The target was a membrane protein from Lysobacter: MKNQIASLALLLSLGLAGPSHAAGIGDTGTVEESDGNISIEGTNIERSFVGTGGQLQIVGSNNRITVSGPLTSVTVDGAGNTVQVDSVKRVEITGAGSKVYYKSAPTKNGRPASSVTGIGSSVSKR

The starting binder was a 66-residue minibinder: SNLSPEEKEALKQSHQAPIADLTVIYKKIKKILEDAGDDDGVEILQEIFLIMLEIMYGIYLIKLNQ

Modelled complex:
């Protein structure tokens, strides 16, 4: 019980106070590519990439990302992000209102293994 | 509701940034609890996260449909 109360207090304190450094950063952020992995952190970033079987990670809001070629995984954290990929095995979405669209998946049923935590988010074939 | 397209976009952006910040904080705390083996804590954390998202998104929907 005491550990659970500490967890509740920690989340509420951090969530309500909210870090201010994310506010006011419009179309800027960080884009990194290394060893076939793509990492995007920011707001209103619109970019296209060529996938070579690595991982895509997006953190932030209202980012619009397109990846041609294969990816092993896509992870989306935040709000209102849109991702279009050709091929992906696994997708994880956390937050609100984010969408991942895929053409194919190299899995038995032709769909990526998907985990969606939050509201208004989806993984859909295009 | 008679919000202009520009007003709807501003409203959307004003709700997205706090939700993105909350999501990052949630995942950081989740990892700390997972590393400590506190599975009950992870479940409670996720329940709180979903409640906060429902409140924030519900406020957004109310303003959008005013």
């Amino acid at each position: 019980m005491k550990n659970q109360i500490a967890s509740l207090a920690l989340l509420l304190s951090l969530g309500l106070a909210g870090p201010s450094h994310a506010a006011g950063i419009g179309d800027t952020g960080t884009v990194e590519e290394s060893d076939g992995n793509i990492s995007i952190e920011g707001t209103n970033i619109e970019r296209s990439f060529v996938g070579t079987g690595g991982q895509l990670q997006i953190v932030g809001s209202n980012n619009r990302i397109t990846v041609s070629g294969p990816l092993t995984s896509v992870t989306v954290d935040g709000a209102g992000n849109t991702v279009q990929v050709d091929s992906v095995k696994r997708v994880e979405i956390t937050g609100a209102g984010s969408k991942v669209y895929y053409k194919s998946a190299p899995t038995k049923n032709g769909r990526p293994a998907s985990s969606v935590t939050g509201i208004g988010s989806s993984v859909s074939k295009r | 509701s008679n919000l202009s397209p520009e007003e709807k976009e501003a409203l959307k952006q004003s709700h997205q940034a706090p939700i993105a910040d909350l999501t990052v904080i949630y995942k950081k705390i989740k990892k700390i609890l997972e590393d400590a083996g506190d599975d009950d804590g992870v479940e409670i954390l996720q329940e709180i996260f979903l409640i906060m998202l429902e409140i924030m998104y519900g406020i957004y929907l109310i303003k959008l449909n005013q």

The site spanned target strands carrying Gly60, Asp77, Glu92, Thr94 and Thr117, the adjoining loops with Ala79, Ala96 and Ile119, and a helix bearing Leu8. The binder laid two helices against it. All structures and binding effects here were predicted from computed models, and none was measured.

The first design changed histidine 15 to tyrosine and aspartate 21 to glutamate. Predicted binding improved, and this became the parent sequence, the best so far and the base for further swaps. Both positions lay in the binder's first helix, and neither held a steady target contact before or after, so the contacts left the gain unexplained.

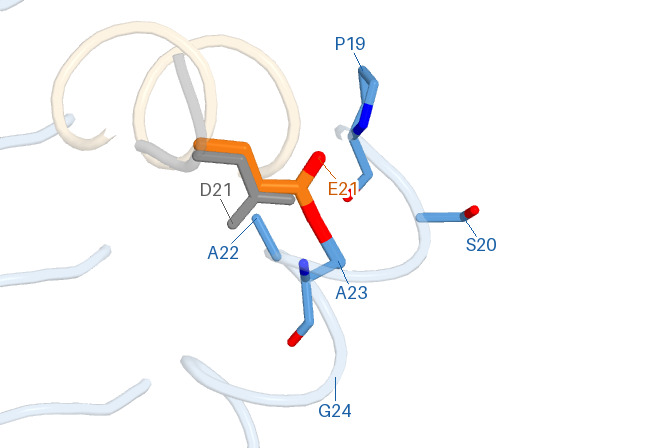
Aspartate 21 to glutamate, with the old side chain gray, the new one orange, and target Pro19, Ser20, Ala22, Ala23 and Gly24 blue. Only one of the repeated predictions is pictured each time, with dashes for its possible hydrogen bonds; the text counts only contacts that most of the models share.

Under glutamate 21 to arginine and glutamate 54 to isoleucine, the modelled interaction was favoured, and both swaps were kept. Arg21 hydrogen-bonded to the backbone of target Gly15 and lay against Gly18, while position 54, in the second helix, still only grazed target Ile119. The binder shifted, bringing its Leu22 and Ile25 onto target Leu12. That hydrophobic packing may have helped, though neither swap was tested alone.

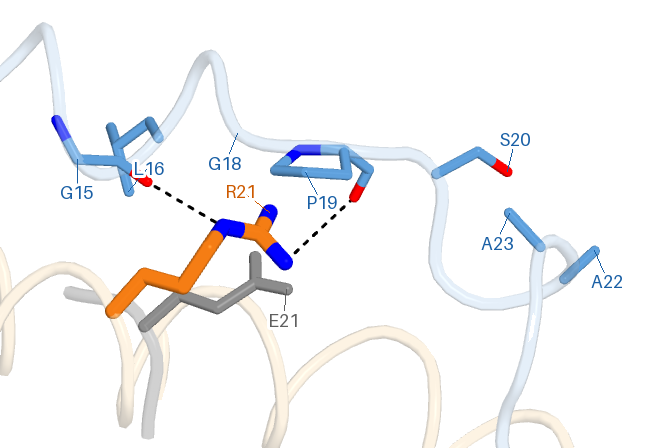
Glutamate 21 to arginine, beside target Gly15, Leu16 and Gly18.

When threonine 23 went to histidine, isoleucine 44 to glutamine, isoleucine 48 to tryptophan and phenylalanine 49 to threonine, the parent sequence remained by far the better predicted binder. No reliable pose emerged. Binder Thr23 and Phe49 had met target Thr94, while Ile44 and Ile48 had covered target Ile5 and Leu8. Altering size and polarity on both patches probably spoiled the fit.

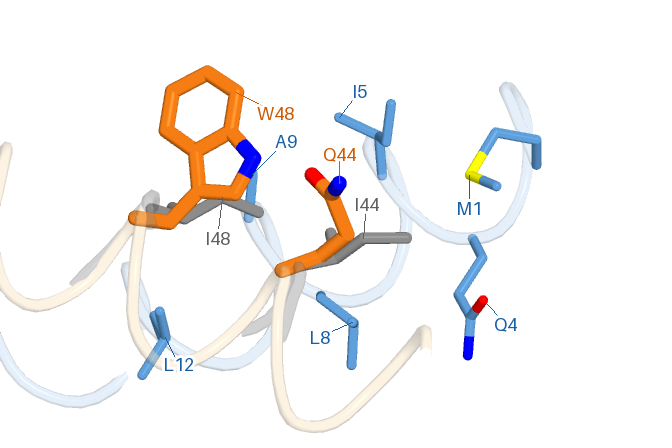
Isoleucine 48 to tryptophan and isoleucine 44 to glutamine, overlaid on the parent pose near target Ile5, Leu8 and Leu12.

In predicted binding, glutamine 16 to asparagine, arginine 21 to aspartate, leucine 50 to asparagine and tyrosine 57 to leucine left the binder on par with the parent sequence, which was retained. Asn16 and Asp21 hydrogen-bonded to target Asn62 and His21, respectively. However, the pose shifted, the bond to target Gly15 vanished, and packing thinned at target Leu12, Ala96 and Gly118. Gains and losses plausibly cancelled.

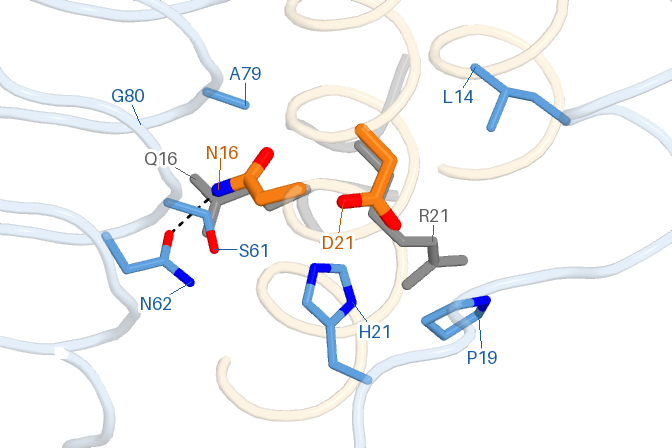
Glutamine 16 to asparagine and arginine 21 to aspartate, with target His21, Asn62 and Ala79.

With glutamine 13 to asparagine and valine 24 to glycine, the binder was expected to bind far less avidly. Position 13 had no steady contact, and Val24 had only brushed target Val59, yet binder Lys27 lost its salt bridge to target Glu92. Glycine favours flexibility and may have loosened the first helix.

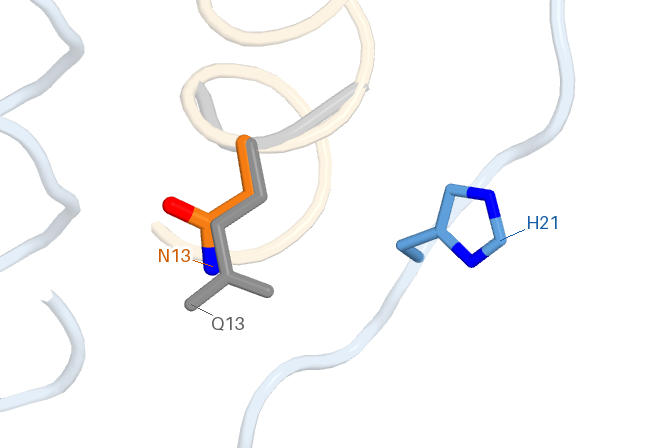
Glutamine 13 to asparagine, shown with target His21.

Computed binding after alanine 20 to asparagine and tyrosine 26 to threonine was greatly reduced, and the binder could not be placed with confidence. Ala20 had rested against target Gly60, and Tyr26 against target Thr94. Asparagine may have crowded a close approach to the target backbone, while threonine lacked the ring's reach.

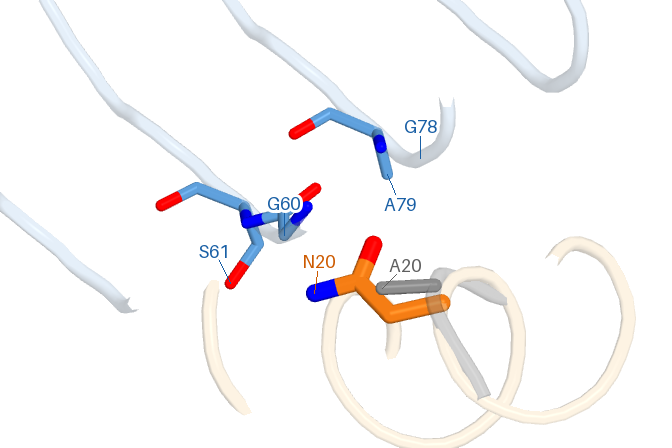
Alanine 20 to asparagine, overlaid on the parent pose near target Gly60 and Gly78.

Under the single swap of leucine 22 to tryptophan, the predicted interaction was disfavoured. Leucine had nestled against target Leu12 and Leu16, whereas tryptophan met Leu14 and Gly15. The pose shifted, and binder Arg21, Ile25 and Ile29 lost contacts along that target helix. The indole seemed too bulky for the leucine's place.

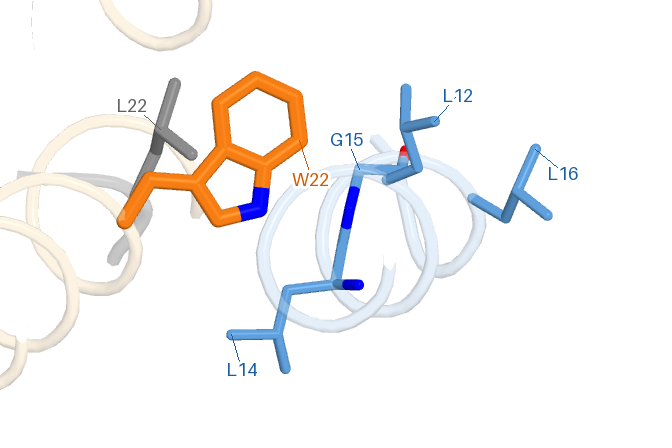
Leucine 22 to tryptophan, among target Leu12, Leu14, Gly15 and Leu16.

When glutamine 16 went to methionine, isoleucine 25 to glutamine, methionine 52 to leucine and tyrosine 57 to threonine, the parent sequence was matched in predicted binding and stayed in place. Met16 still touched target Ala79, and Gln25 kept its packing while hydrogen-bonding to the backbone of target Leu11. That perhaps offset the shorter reach of Leu52, which lost target Ser13 and Leu16, and of Thr57, which lost target Ala96.

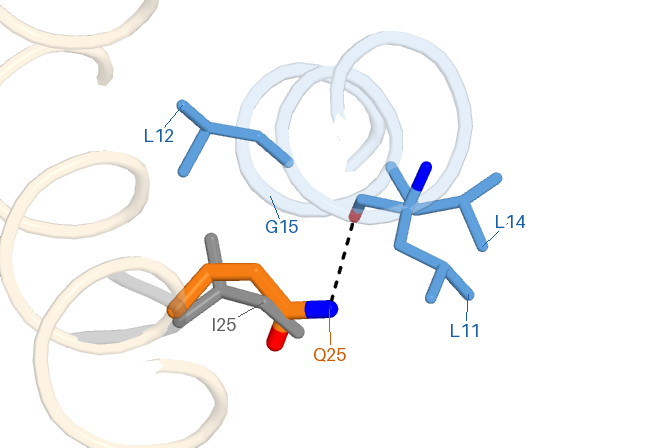
Isoleucine 25 to glutamine, beside target Leu11, Leu12 and Gly15.

In modelled binding, glutamine 16 to tyrosine and leucine 53 to tryptophan made the design far inferior to the parent sequence. Position 16 moved from target Ala79 to Ser61 and Asn62, and position 53 traded target Gly118 for Gly78 and Ala79. Binder Arg21 lost its hydrogen bond and Lys27 its bridge to target Glu92, suggesting that the larger rings disturbed the seating.

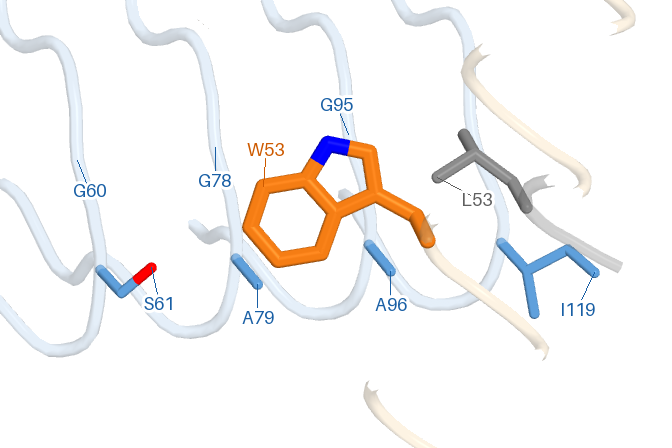
Leucine 53 to tryptophan, with target Gly78, Ala79 and Gly95.

With isoleucine 25 to valine and phenylalanine 49 to valine, the binder was predicted to bind much less avidly, and no dependable pose was found. Binder Ile25 had reached target Leu12 and Gly15, and Phe49 had covered target Thr94 and Thr117. Valine kept both positions hydrophobic but was presumably too short at one or both.

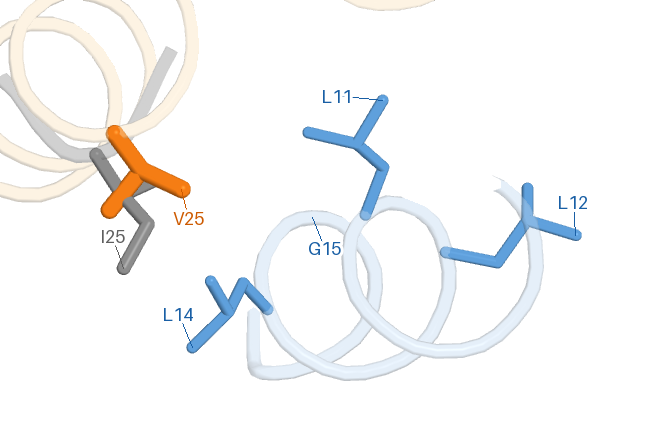
Isoleucine 25 to valine, overlaid on the parent pose near target Leu12 and Gly15.

Predicted binding after glutamine 16 to threonine, lysine 27 to alanine, leucine 33 to isoleucine and isoleucine 48 to methionine fell sharply. The binder adopted a different pose, with positions 33 and 48 off the target helix, although Thr16 made a backbone hydrogen bond with target Ser61. Alanine could not replace lysine's salt bridges to target Asp77 and Glu92, a likely part of the cost.

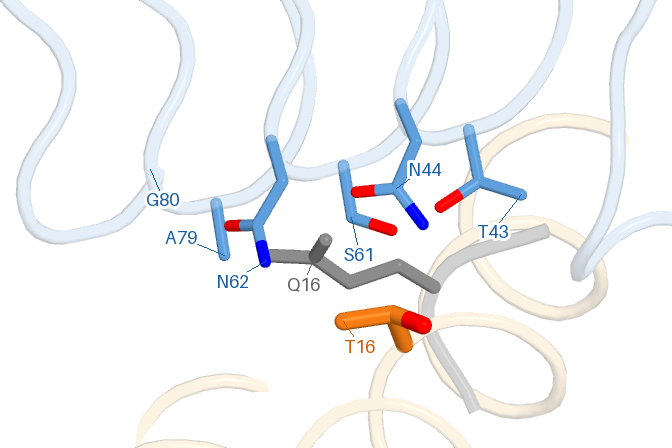
Glutamine 16 to threonine, near target Ser61, Asn62 and Ala79.

Under tyrosine 57 to tryptophan alone, the computed interaction was favoured, and the swap was carried forward. Late in the second helix, Trp57 kept target Ala96 and Ile119 and added Gly97, so the broader ring probably covered these loops better. Elsewhere, binder Glu9 hydrogen-bonded to target Asn44, and binder Lys12 and Ile54 settled against target Asn62 and Ile119, respectively.

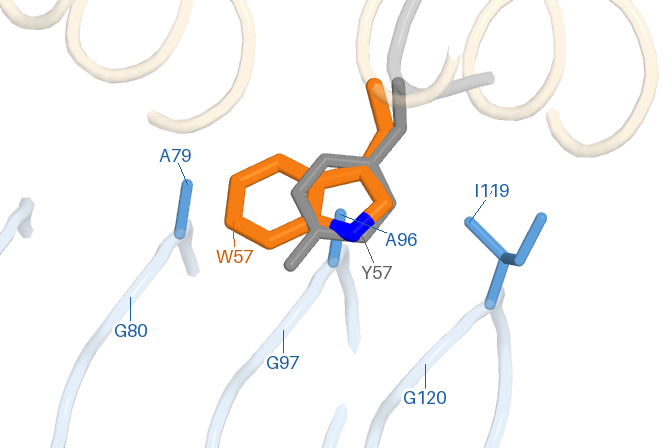
Tyrosine 57 to tryptophan, with target Ala96, Gly97 and Ile119.

When alanine 17 and glutamine 46 both went to threonine, the parent sequence was much the better predicted binder. These positions only skimmed target Ser61 and Thr117, before and after. Still, the pose shifted, and binder Glu9, Lys12 and Arg21 lost contacts. Threonine branches close to the backbone and suits helices poorly, so the harm may have been indirect.

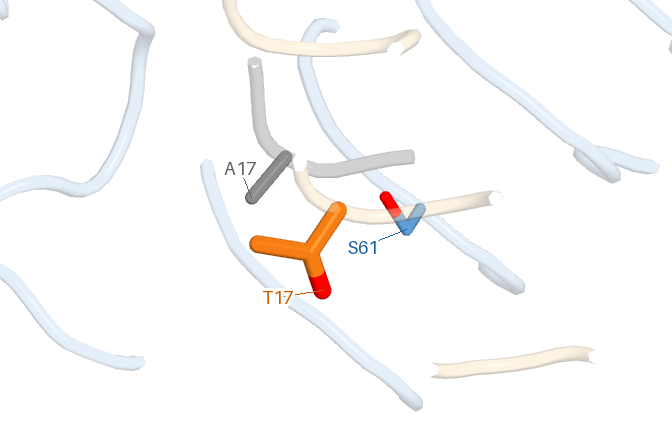
Alanine 17 to threonine, beside target Ser61.

In expected binding, glutamine 16 to leucine, alanine 20 to histidine, isoleucine 29 to tyrosine and isoleucine 48 to valine made the design inferior to the parent sequence. Leu16 kept target Ala79, and His20 reached the target's Ile25. Along the target helix, however, binder Tyr29 and Val48 changed partners, and binder Leu22 left target Leu12 and Leu16 for Leu10. The rearranged packing apparently fitted less well.

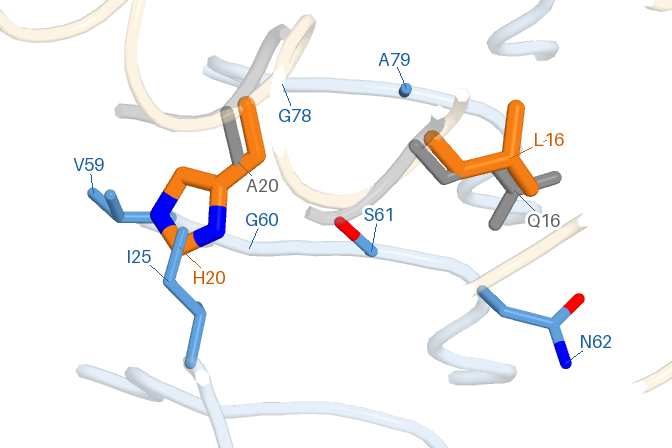
Alanine 20 to histidine and glutamine 16 to leucine, with target Ile25, Gly60, Ser61 and Ala79.

With isoleucine 19 to valine, arginine 21 to aspartate, aspartate 38 to leucine and tryptophan 57 to tyrosine, the design was predicted to bind more avidly and became the parent sequence. Val19 and Tyr57 lost target Ala96, Asp21 gave up arginine's hydrogen bonds, and Leu38, in a binder loop, lost the bond to target Gln4. Binder Gln16 gained a backbone hydrogen bond with target Ser61, and binder Ile25 met target Gly15. With so much lost, the contacts did not readily explain the improvement.

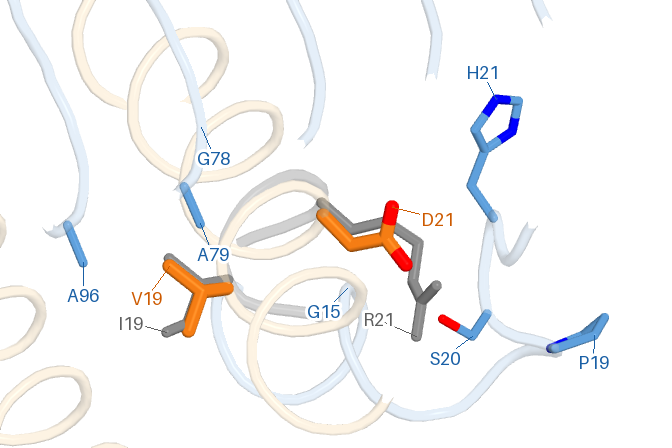
Arginine 21 to aspartate and isoleucine 19 to valine, near target Gly15, His21, Ala79 and Ala96.

Modelled binding after leucine 22 to phenylalanine, lysine 27 to alanine, methionine 52 to alanine and methionine 56 to leucine dropped steeply, leaving no trustworthy pose. The design removed the positive charge facing target Asp77 and Glu92 and reshaped the side chains covering target Leu12 and Leu16. Either change could have been responsible.

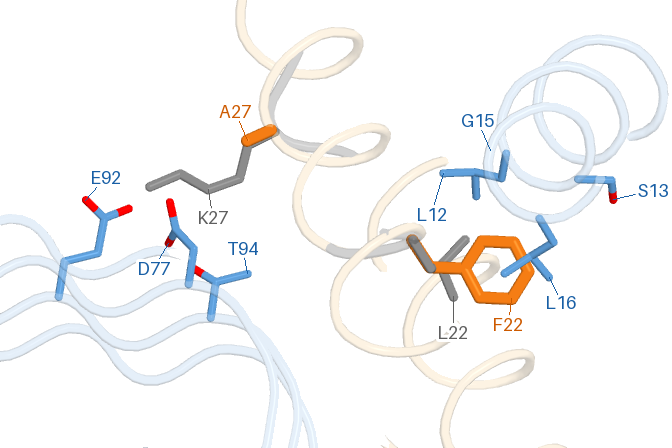
Lysine 27 to alanine and leucine 22 to phenylalanine, overlaid on the parent pose with target Leu12, Asp77 and Glu92.

Under glutamine 16 to asparagine and leucine 22 to glycine, the predicted interaction was strongly disfavoured. Asn16 again hydrogen-bonded to target Asn62, but Gly22 lost target Leu12, and binder Ile25, Ile29 and Ile44 also shed contacts with that helix. Since Asn16 had appeared in a neutral design, glycine was the likelier cause.

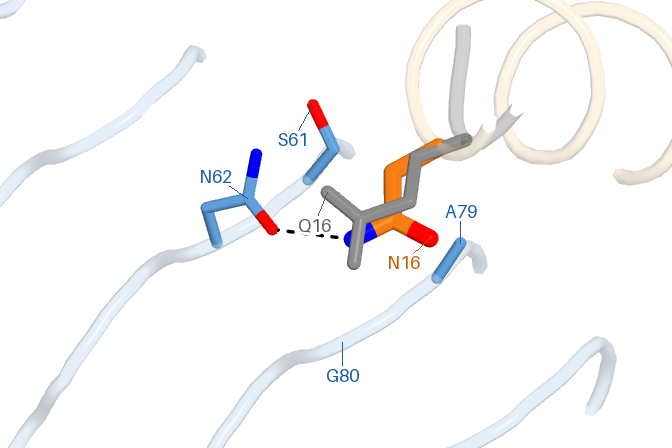
Glutamine 16 to asparagine, beside target Ser61, Asn62 and Ala79.

When isoleucine 48 alone went to valine, the parent sequence was matched in computed binding and was retained. Val48 held target Ala9 and Leu12 but released Ile5 and Leu8, while binder Ile44 picked up target Met1. Losing one methyl group here seemed tolerable.

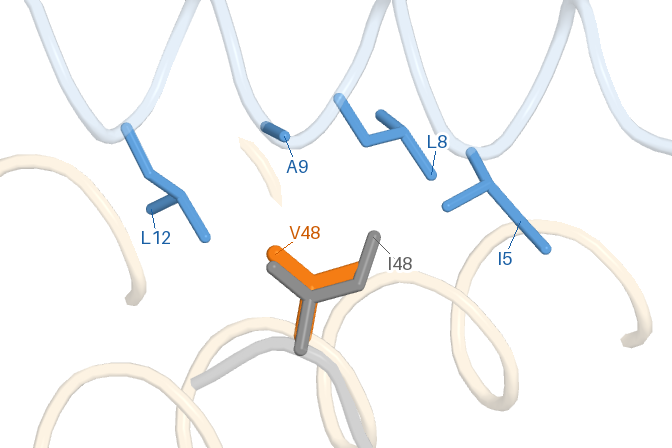
Isoleucine 48 to valine, among target Ile5, Leu8, Ala9 and Leu12.

In predicted binding, tyrosine 57 to leucine made the design inferior to the parent sequence. Both side chains lay against target Ile119, and binder Asp21 even gained a hydrogen bond to the backbone of target His21, so the contacts gave no clear reason. A ring may have covered this loop better, although leucine and threonine had each appeared here in neutral designs, where other swaps could have compensated.

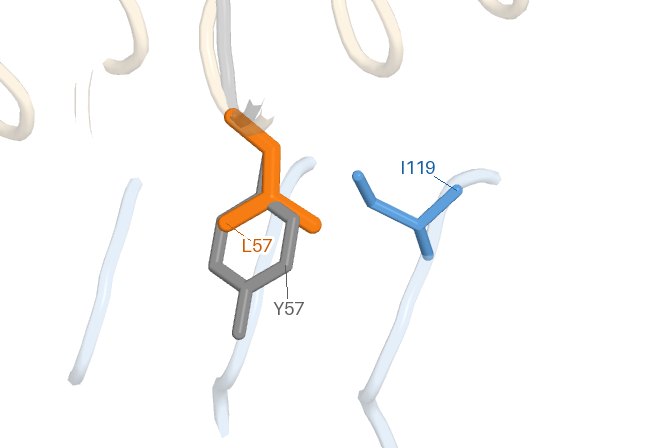
Tyrosine 57 to leucine, beside target Ile119.

The best design overall carried histidine 15 to tyrosine, isoleucine 19 to valine, aspartate 38 to leucine and glutamate 54 to isoleucine, with Asp21 and Tyr57 back as they began. It was predicted to bind far better than the start, through a confidently modelled interface. Its sequence was: SNLSPEEKEALKQSYQAPVADLTVIYKKIKKILEDAGLDDGVEILQEIFLIMLIIMYGIYLIKLNQ

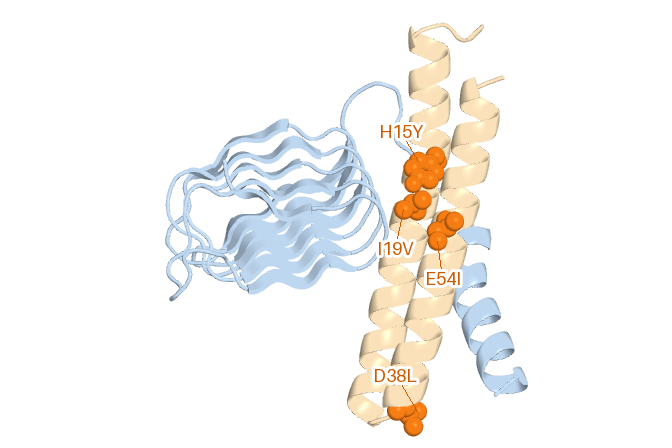
The final complex, with the target pale blue, the binder pale orange, and side chains that differ from the start as orange spheres.

The predictions favoured a binder that held two target surfaces together. Against the strands and loops, that meant a small residue like binder Ala20, a compact Thr23, aromatic Tyr26 and Phe49 over target Thr94 and Thr117, an aliphatic Leu53, and a positive Lys27 facing target Asp77 and Glu92. These preferences were inferred from combined swaps. Against the target helix, especially its Leu8 and Leu12, the favoured surface was hydrophobic, built from binder Leu22, Ile25, Ile29, Ile44, Leu45, Ile48, Met52 and Met56.

Single swaps in the binder supported leucine over tryptophan at 22, either isoleucine or valine at 48, and an aromatic ring at 57, where tryptophan beat tyrosine and tyrosine beat leucine. Binder positions 16 and 21 accepted several side chains. The predictions argued against designs that put glycine or additional threonines at helical positions 17, 22, 24 or 46, added bulk at 20, 22 or 53, shrank the rings at 26 or 49, or removed the charge at 27.